# Binding an aromatic sheet with acidic edges

This site on a MoaF-like domain-containing protein posed a mixed chemical problem. Its strands exposed aromatic and aliphatic side chains beside several carboxylates, so a binder had to cover a greasy surface without stranding charges away from water or a partner.

Target sequence: MMKIGVLCAMLPMAMFSCSQKQDSTTGAVSKEVKAPTDSVSEIIGKKGILTYPDFTAYMTYESENRLHWKTVTKEGKVAEGEETVSYKRINDHIFFLSWIESDGFTVSQVIDVLNGKVEAFLSFEDPQQANGKRNFVATAATFKFEE

Starting minibinder, 68 residues: SEERRREAEEFLREIEEELRRRAPGWSPEQKEQVLDLARRFAPRVKNGEMSLPTLVRIFPVLLQQAAQ

Structure prediction before any mutation:
């Protein structure tokens, strides 16, 4: 059961976050540590922290066909599940994962562990879509390994 | 089930209360858009067609898209 305080905190942020991020500083890019380009990343057997704008997902990549997810909102509301996953390595640092949850909610993610970025495509049934079409939202997260 | 009905009703109440108390800068149109979205999806949670965790994950993005 979702706690009331958690949902309330998310709503104001979503409405006020519609503005574009703007940063006129191009030459002052933050110094971030980048992995050597000759390394090969692995995610299987590891845990990841995916930080979305309105919640954090803690992923355990159990095998090439199983994962566990746990989401925590800013107010501490927790949900979790275990899924059969379609796993594909794209290259040394990028992975494409997809799964379907018990309610039909479908998640596809491209995870770039080198640059710490996730692009997610989330698909669901929507009564207002014509001809039985599903709707979707696209969102992004940062990624880092959890030790 | 009774739990899913309760979850859907609580979701709607939380949205309505948040709009009343914590969004003083929103236009009536923005508030109605939020309510329309909540009313579109809350019945699906009640009917077991969408889990509450699914709704929680998609709702903020749906709101952001509607505010454009």
């Amino acid at each position: 059961m979702m706690k009331i305080g958690v949902l309330c905190a998310m709503l104001p942020m979503a409405m006020f976050s519609c503005s574009q991020k703007q940063d006129s500083t191009t030459g002052a890019v933050s110094k971030e540590v980048k992995a050597p380009t000759d390394s090969v990343s692995e995610i299987i057997g590891k845990k990841g922290i995916l930080t979305y704008p309105d919640f954090t997902a803690y992923m355990t990549y159990e095998s090439e066909n199983r994962l566990h997810w746990k989401t925590v909102t800013k107010e501490g509301k927790v949900a979790e599940g275990e899924e059969t996953v379609s796993y594909k390595r794209i290259n040394d640092h990028i992975f494409f994962l997809s799964w379907i949850e018990s309610d039909g909610f479908t998640v596809s993610q491209v995870i770039d562990v080198l640059n710490g970025k996730v692009e997610a495509f989330l698909s669901f049934e929507d009564p207002q879509q014509a001809n039985g079409k599903r709707n979707f939202v696209a969102t992004a997260a940062t990624f880092k390994f959890e030790e | 089930s009774e739990e899913r009905r309760r979850e859907a009703e609580e979701f709607l109440r939380e949205i309505e209360e948040e709009l009343r108390r914590r969004a003083p800068g929103w236009s009536p149109e923005q508030k109605e858009q939020v309510l329309d979205l909540a009313r579109r999806f809350a019945p699906r949670v009640k009917n077991g067609e969408m889990s509450l965790p699914t709704l929680v994950r998609i709702f903020p993005v749906l709101l952001q898209q509607a505010a454009q």

All structures and binding effects here were computed, not measured, and may be mistaken.

At the start, binder helix 3 lay on the target's strands, while helix 2 met the target loop from Glu125 to Gln128. Every mutation was in the binder, and each mutant was compared with the parent sequence, the best design up to that point.

## Helices 2 and 3

Arg40→Phe, Ile58→Phe and Gln65→Ala sent predicted affinity sharply down. Binder Arg40 had formed a salt bridge with target Asp126, Ile58 had nestled against target Phe105, Phe124 and Val137, and Gln65 had only grazed the sheet. The mutant could not be placed reliably, so a lost charge pair and crowding by a larger ring were only possible causes.

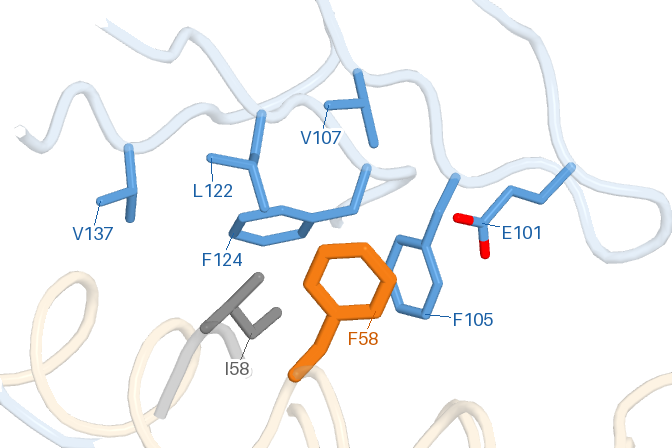
Ile58→Phe near target Phe105, Phe124 and Val137, with the old side chain gray, the new one orange and target residues blue. Here and below, any dashes link polar atoms that lie close in one sampled model; the description keeps to bonds found in a majority of the models.

The computed binding verdict on Arg44→Tyr, Arg57→Lys and Phe59→Pro was much worse. Binder Arg44 had paired with target Glu125, and Arg57 with target Glu101 while lying against the rings of Phe55, Trp69 and Phe105. No dependable complex emerged. Lysine lacks arginine's flat guanidinium group, and proline may have disrupted helix 3, even though binder Phe59 had made no lasting target contact.

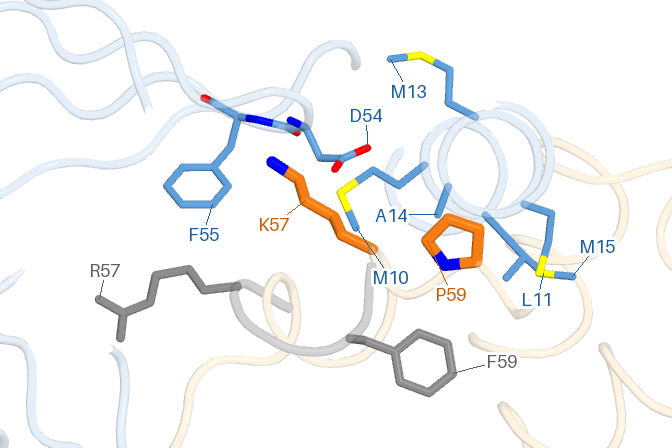
Arg57→Lys and Phe59→Pro laid onto the parent's pose, with target residues including Asp54 and Phe55.

Leu52→Ile with Gln64→Ser was a predicted regression from the parent sequence. Neither helix 3 position touched the target consistently, before or after. The binder shifted and its Phe41 reached target Pro127, but the contacts did not explain the decline.

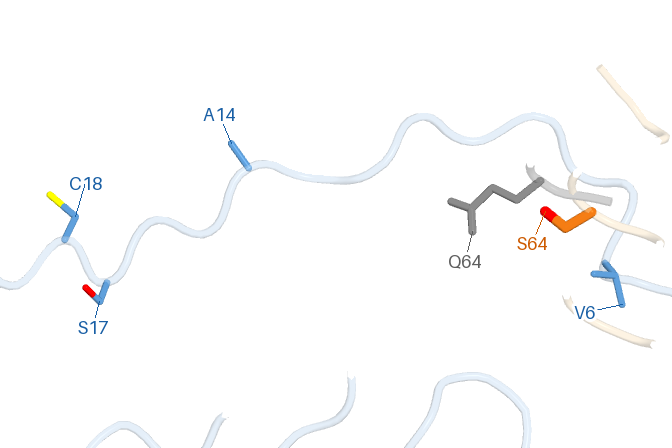
Gln64→Ser, shown with target Val6, Ala14, Ser17 and Cys18.

## Around target Glu125

With Arg44→Leu, Glu49→Arg and Gln64→Ser, predicted affinity went up. Binder Leu44 gave up the salt bridge to target Glu125 and instead rested against that residue and Pro127. Arg49, in the binder's loop, took over the bridge, replacing a glutamate that had brushed target Asp103. Dividing packing and charge pairing between two residues plausibly suited this acidic edge.

Binder Ser64 still had no regular partner, and a shift in pose separated Met50 from target Phe124 and Ile58 from target Val137. All three mutations were carried forward.

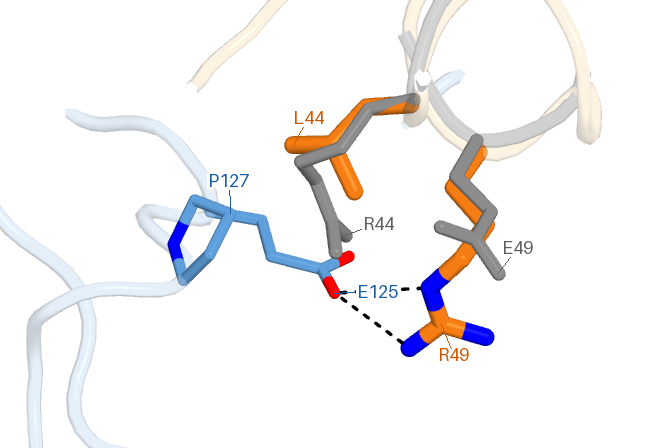
Arg44→Leu and Glu49→Arg beside target Glu125 and Pro127.

## The sheet and its flanking loops

For Pro60→Ala and Leu62→Val, the verdict was improved modelled binding. Binder position 60 moved from target Asp54 to Phe55, while position 62 withdrew from target Phe124 and only skimmed Val137. Alanine favors helices and restores the backbone NH that proline lacks, which may have let helix 3 settle differently.

In the shifted pose, target Asp54 gained a backbone hydrogen bond with binder Ser64 and a salt bridge with binder Arg22, although that arginine also approached positively charged target Lys74. Both mutations joined the parent sequence.

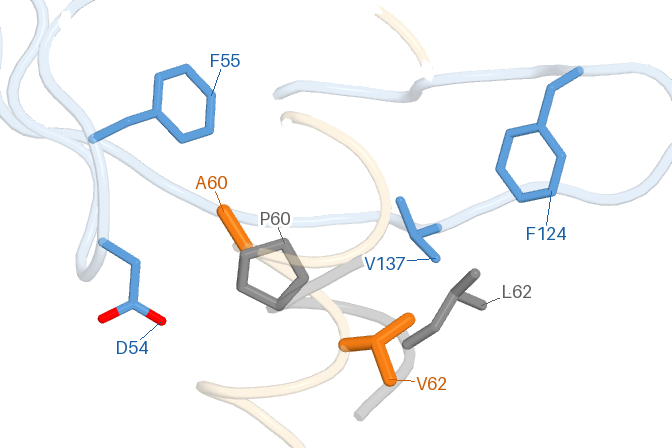
Pro60→Ala and Leu62→Val with target Asp54, Phe55, Phe124 and Val137.

Phe41→Arg, Arg57→Asn and Val61→Met marked a large predicted regression, leaving no trustworthy binding geometry. Binder Phe41 had covered target Phe124, Asp126 and Pro127, and Val61 had met target Val137 and Thr139. Either patch may have been disturbed, and a short, neutral asparagine could not reproduce Arg57's salt bridge to target Glu101.

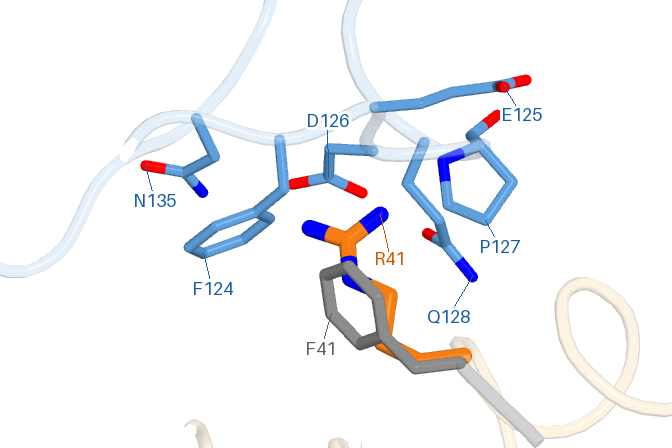
Phe41→Arg laid onto the parent's pose, near target Phe124, Asp126 and Pro127.

Expected affinity fell steeply with Arg40→Gln and Arg57→Glu. The binder arginines had paired with target Asp126 and Glu101, respectively. The mutant's placement was uncertain, but neutralizing one charge and reversing the other probably suited those carboxylates poorly.

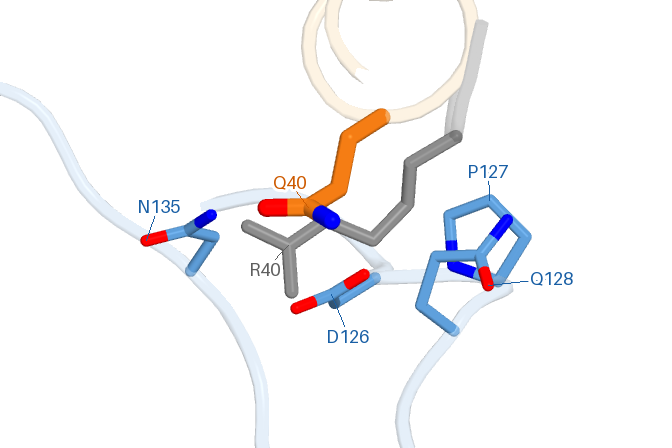
Arg40→Gln with target Asp126, Pro127, Gln128 and Asn135.

Modelled binding worsened greatly for Leu44→Ile, Arg57→Tyr and Ile58→Leu, and the new contacts could not be assigned. Tyrosine offered a ring to target Trp69 and Phe105 but no positive charge for Glu101. The other mutations altered side-chain branching where the binder had met target Pro127 and Phe124, so the blame could not be apportioned.

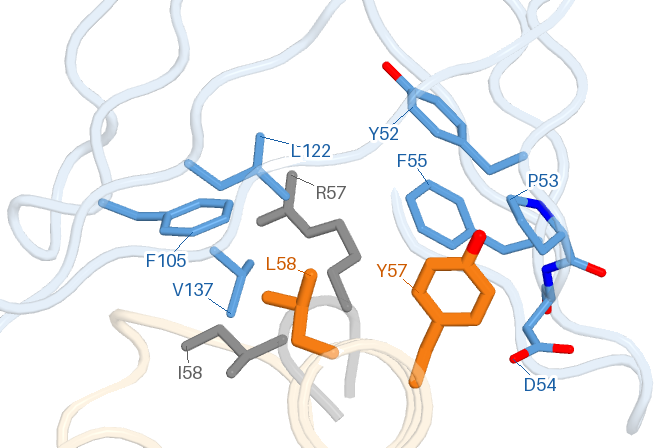
Arg57→Tyr and Ile58→Leu laid onto the parent's pose, near target Phe55, Phe105, Leu122 and Val137.

Arg40→Asn with Ile58→Trp was predicted to fall far behind the parent sequence. No convincing arrangement was found. Asparagine removed the charge facing target Asp126, and tryptophan may have been too bulky for the space beside target Phe105 and Phe124.

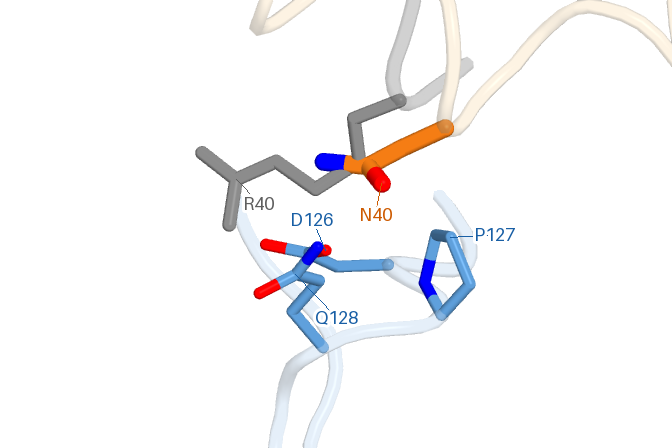
Arg40→Asn laid onto the parent's pose, beside target Asp126, Pro127 and Gln128.

## Helix 1 at the rim

Glu14→Asp and Arg22→Leu drove computed affinity far down. Binder Glu14 had bridged to target Lys77, and Arg22 to target Asp54; neither replacement stayed in contact. The pose moved, also costing binder Leu44 its contact with target Glu125 and Ser64 its hydrogen bond. The rim's charge pairs may have helped orient the binder, with aspartate too short to stand in for glutamate.

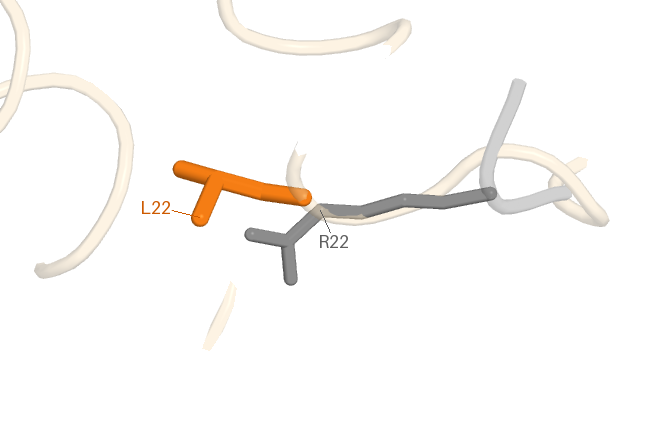
Arg22→Leu with the old binder laid onto the new pose and no target residue close enough to draw.

## Around target Phe124 and Asp103

The verdict on Val34→Ile and Phe41→Leu was better predicted binding. Binder position 34 remained off the interface, while Leu41 kept target Phe124 and Asp126 but released Pro127. Elsewhere, binder Arg57 gained target Thr71, and Glu18 moved away from the like charge of target Glu75. Binder Arg40 left target Pro127, and Arg22 lost its salt bridge, suggesting that this pair was dispensable. The smaller leucine may have allowed better seating, though neither mutation was tested alone. Both were kept.

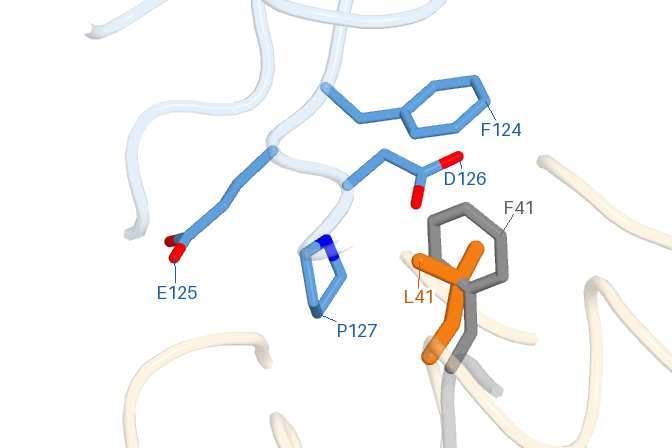
Phe41→Leu beside target Phe124, Glu125, Asp126 and Pro127.

Arg40→Gly, Leu44→Lys and Thr54→Ile amounted to a large computed setback. Binder Lys44 gained a salt bridge to target Glu125, but Gly40 lost the one to Asp126. Binder Ile54 still touched target Phe105 but pressed on Asp103 without threonine's hydrogen bond. Depriving these carboxylates of partners probably outweighed the new pair, and glycine may have loosened helix 2.

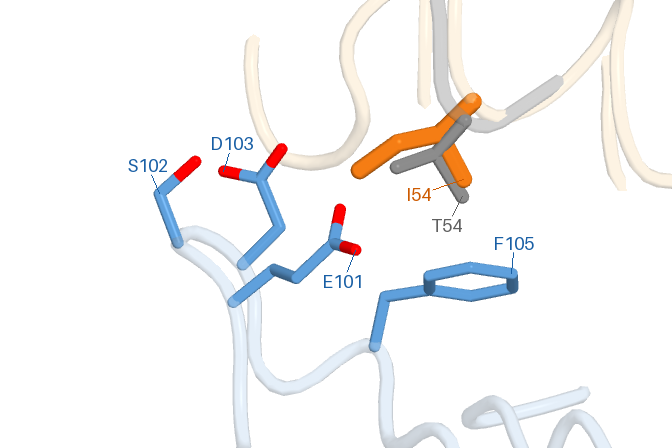
Thr54→Ile with target Glu101, Ser102, Asp103 and Phe105.

Predicted affinity dropped sharply with Arg40→His, Pro53→Ala and Arg57→Pro. Binder His40 hydrogen-bonded to target Gln128 but did not pair with Asp126, and Ala53 scarcely reached target Ala79, which proline had covered. Binder Pro57 touched target Phe55 and Phe105 but abandoned Trp69, Thr71 and Glu101. The binder also lost its contacts with target Lys77. Missing salt bridges and a proline within helix 3 were likely contributors.

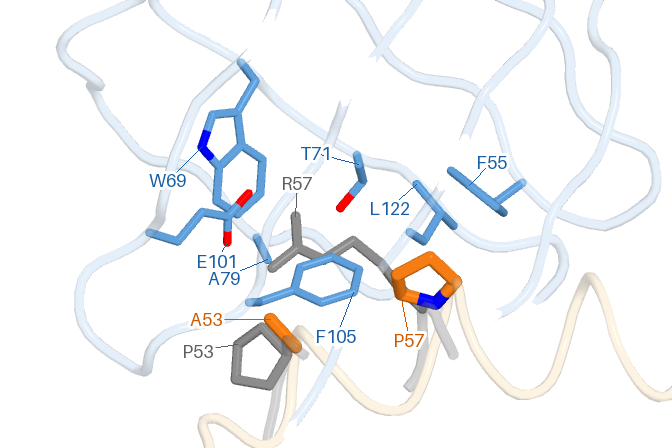
Arg57→Pro and Pro53→Ala with target residues including Trp69, Ala79, Glu101 and Phe105.

For Ser51→Pro and Ile58→Leu, modelled binding was much worse. Binder Ser51 had hydrogen-bonded to target Asp103 through both backbone and side chain; proline, lacking an NH and a hydroxyl, merely leaned on it. Binder Leu58 kept target Phe124 but exchanged Phe105 for Val137. Gains elsewhere, including binder Arg22's restored salt bridge, apparently did not compensate.

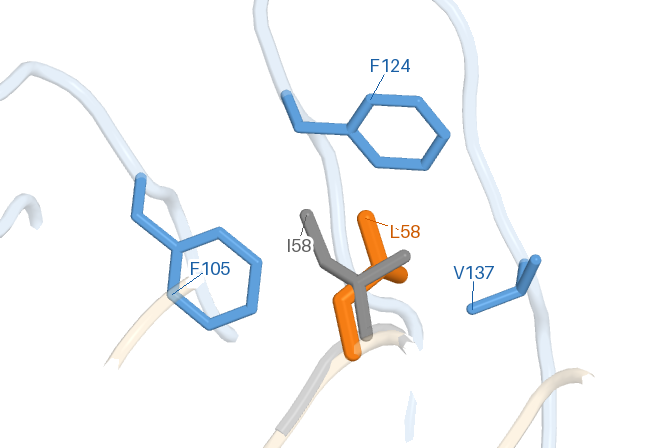
Ile58→Leu with target Phe105, Phe124 and Val137.

Leu44→Glu with Leu63→Ala was a predicted step back from the parent sequence. Binder Glu44 retained target Pro127 but not Glu125, which also lost its salt bridge to binder Arg49. Repulsion between the glutamates was a reasonable inference, since binder position 63 only grazed target Asp54 in either form.

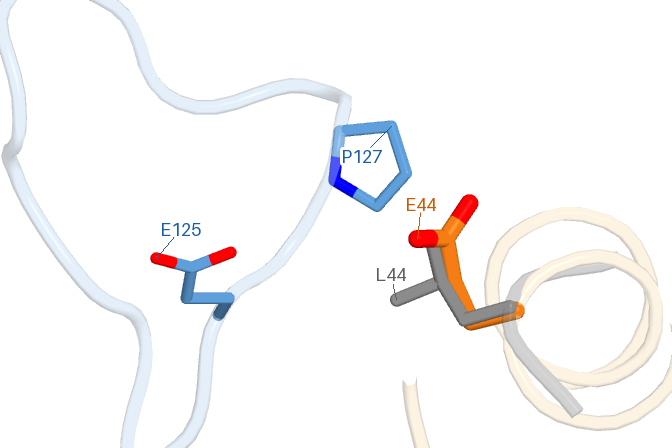
Leu44→Glu beside target Glu125 and Pro127.

Leu41→Thr and Ile58→Leu lowered expected affinity. Binder Thr41 held target Phe124 but lost Asp126, while Leu58 added target Val137 to Phe105 and Phe124. Binder Leu37 also reached target Phe124, so extra contacts did not guarantee improvement. A small polar threonine may have covered this patch less well, although leucine's shape at 58 could also have mattered.

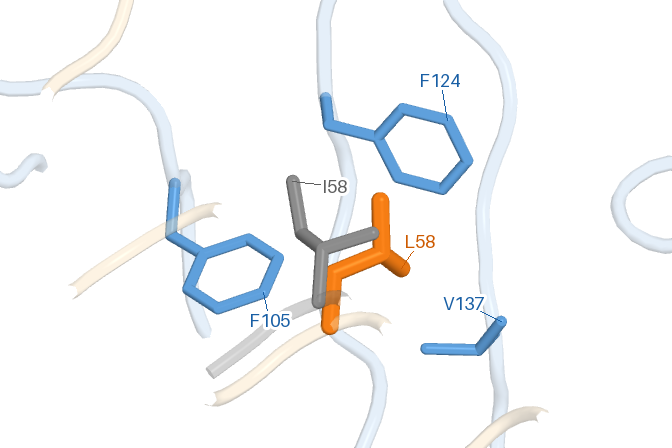
Ile58→Leu among target Phe105, Phe124 and Val137.

## What this target wants from a binder

The best design carried Val34→Ile, Phe41→Leu, Arg44→Leu, Glu49→Arg, Pro60→Ala, Leu62→Val and Gln64→Ser. It was predicted to bind far better than the starting design, through a confidently modelled interface.

Final sequence: SEERRREAEEFLREIEEELRRRAPGWSPEQKEQILDLARRLAPLVKNGRMSLPTLVRIFAVVLSQAAQ

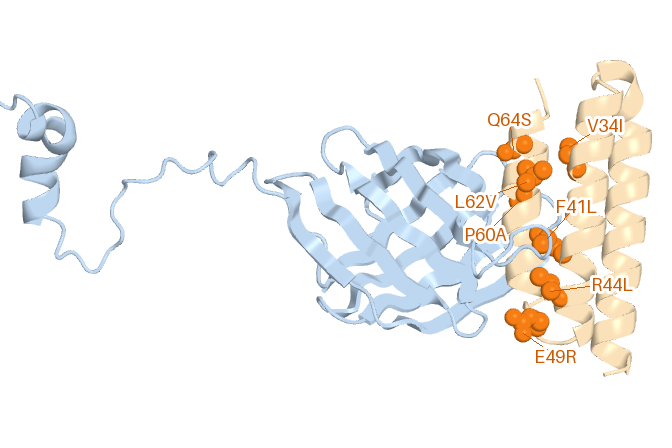
The final complex, with the target pale blue, the binder pale orange and side chains that differ from the start as orange spheres.

The predictions favored a binder that gave the target's carboxylates partners: Arg40 for target Asp126, Arg49 for target Glu125, and the hydroxyls of Ser51 and Thr54 for target Asp103. Binder Arg57 served both chemistries, pairing with target Glu101 while lying against Trp69 and Phe105. At the rim, binder Glu14 reached target Lys77.

For packing, they favored modest aliphatic side chains: binder Leu41 and Ile58 around target Phe124, Leu44 against target Pro127, Ala60 on target Phe55, and Val61 on target Val137 and Thr139.

They disfavored mutants that replaced binder Arg40, Arg57 or Ile58, removed hydrogen-bond donors from beside target Asp103, put an acid at binder position 44, or added prolines within helix 3. Because every mutant combined mutations, these preferences remained inferences, strongest where they recurred.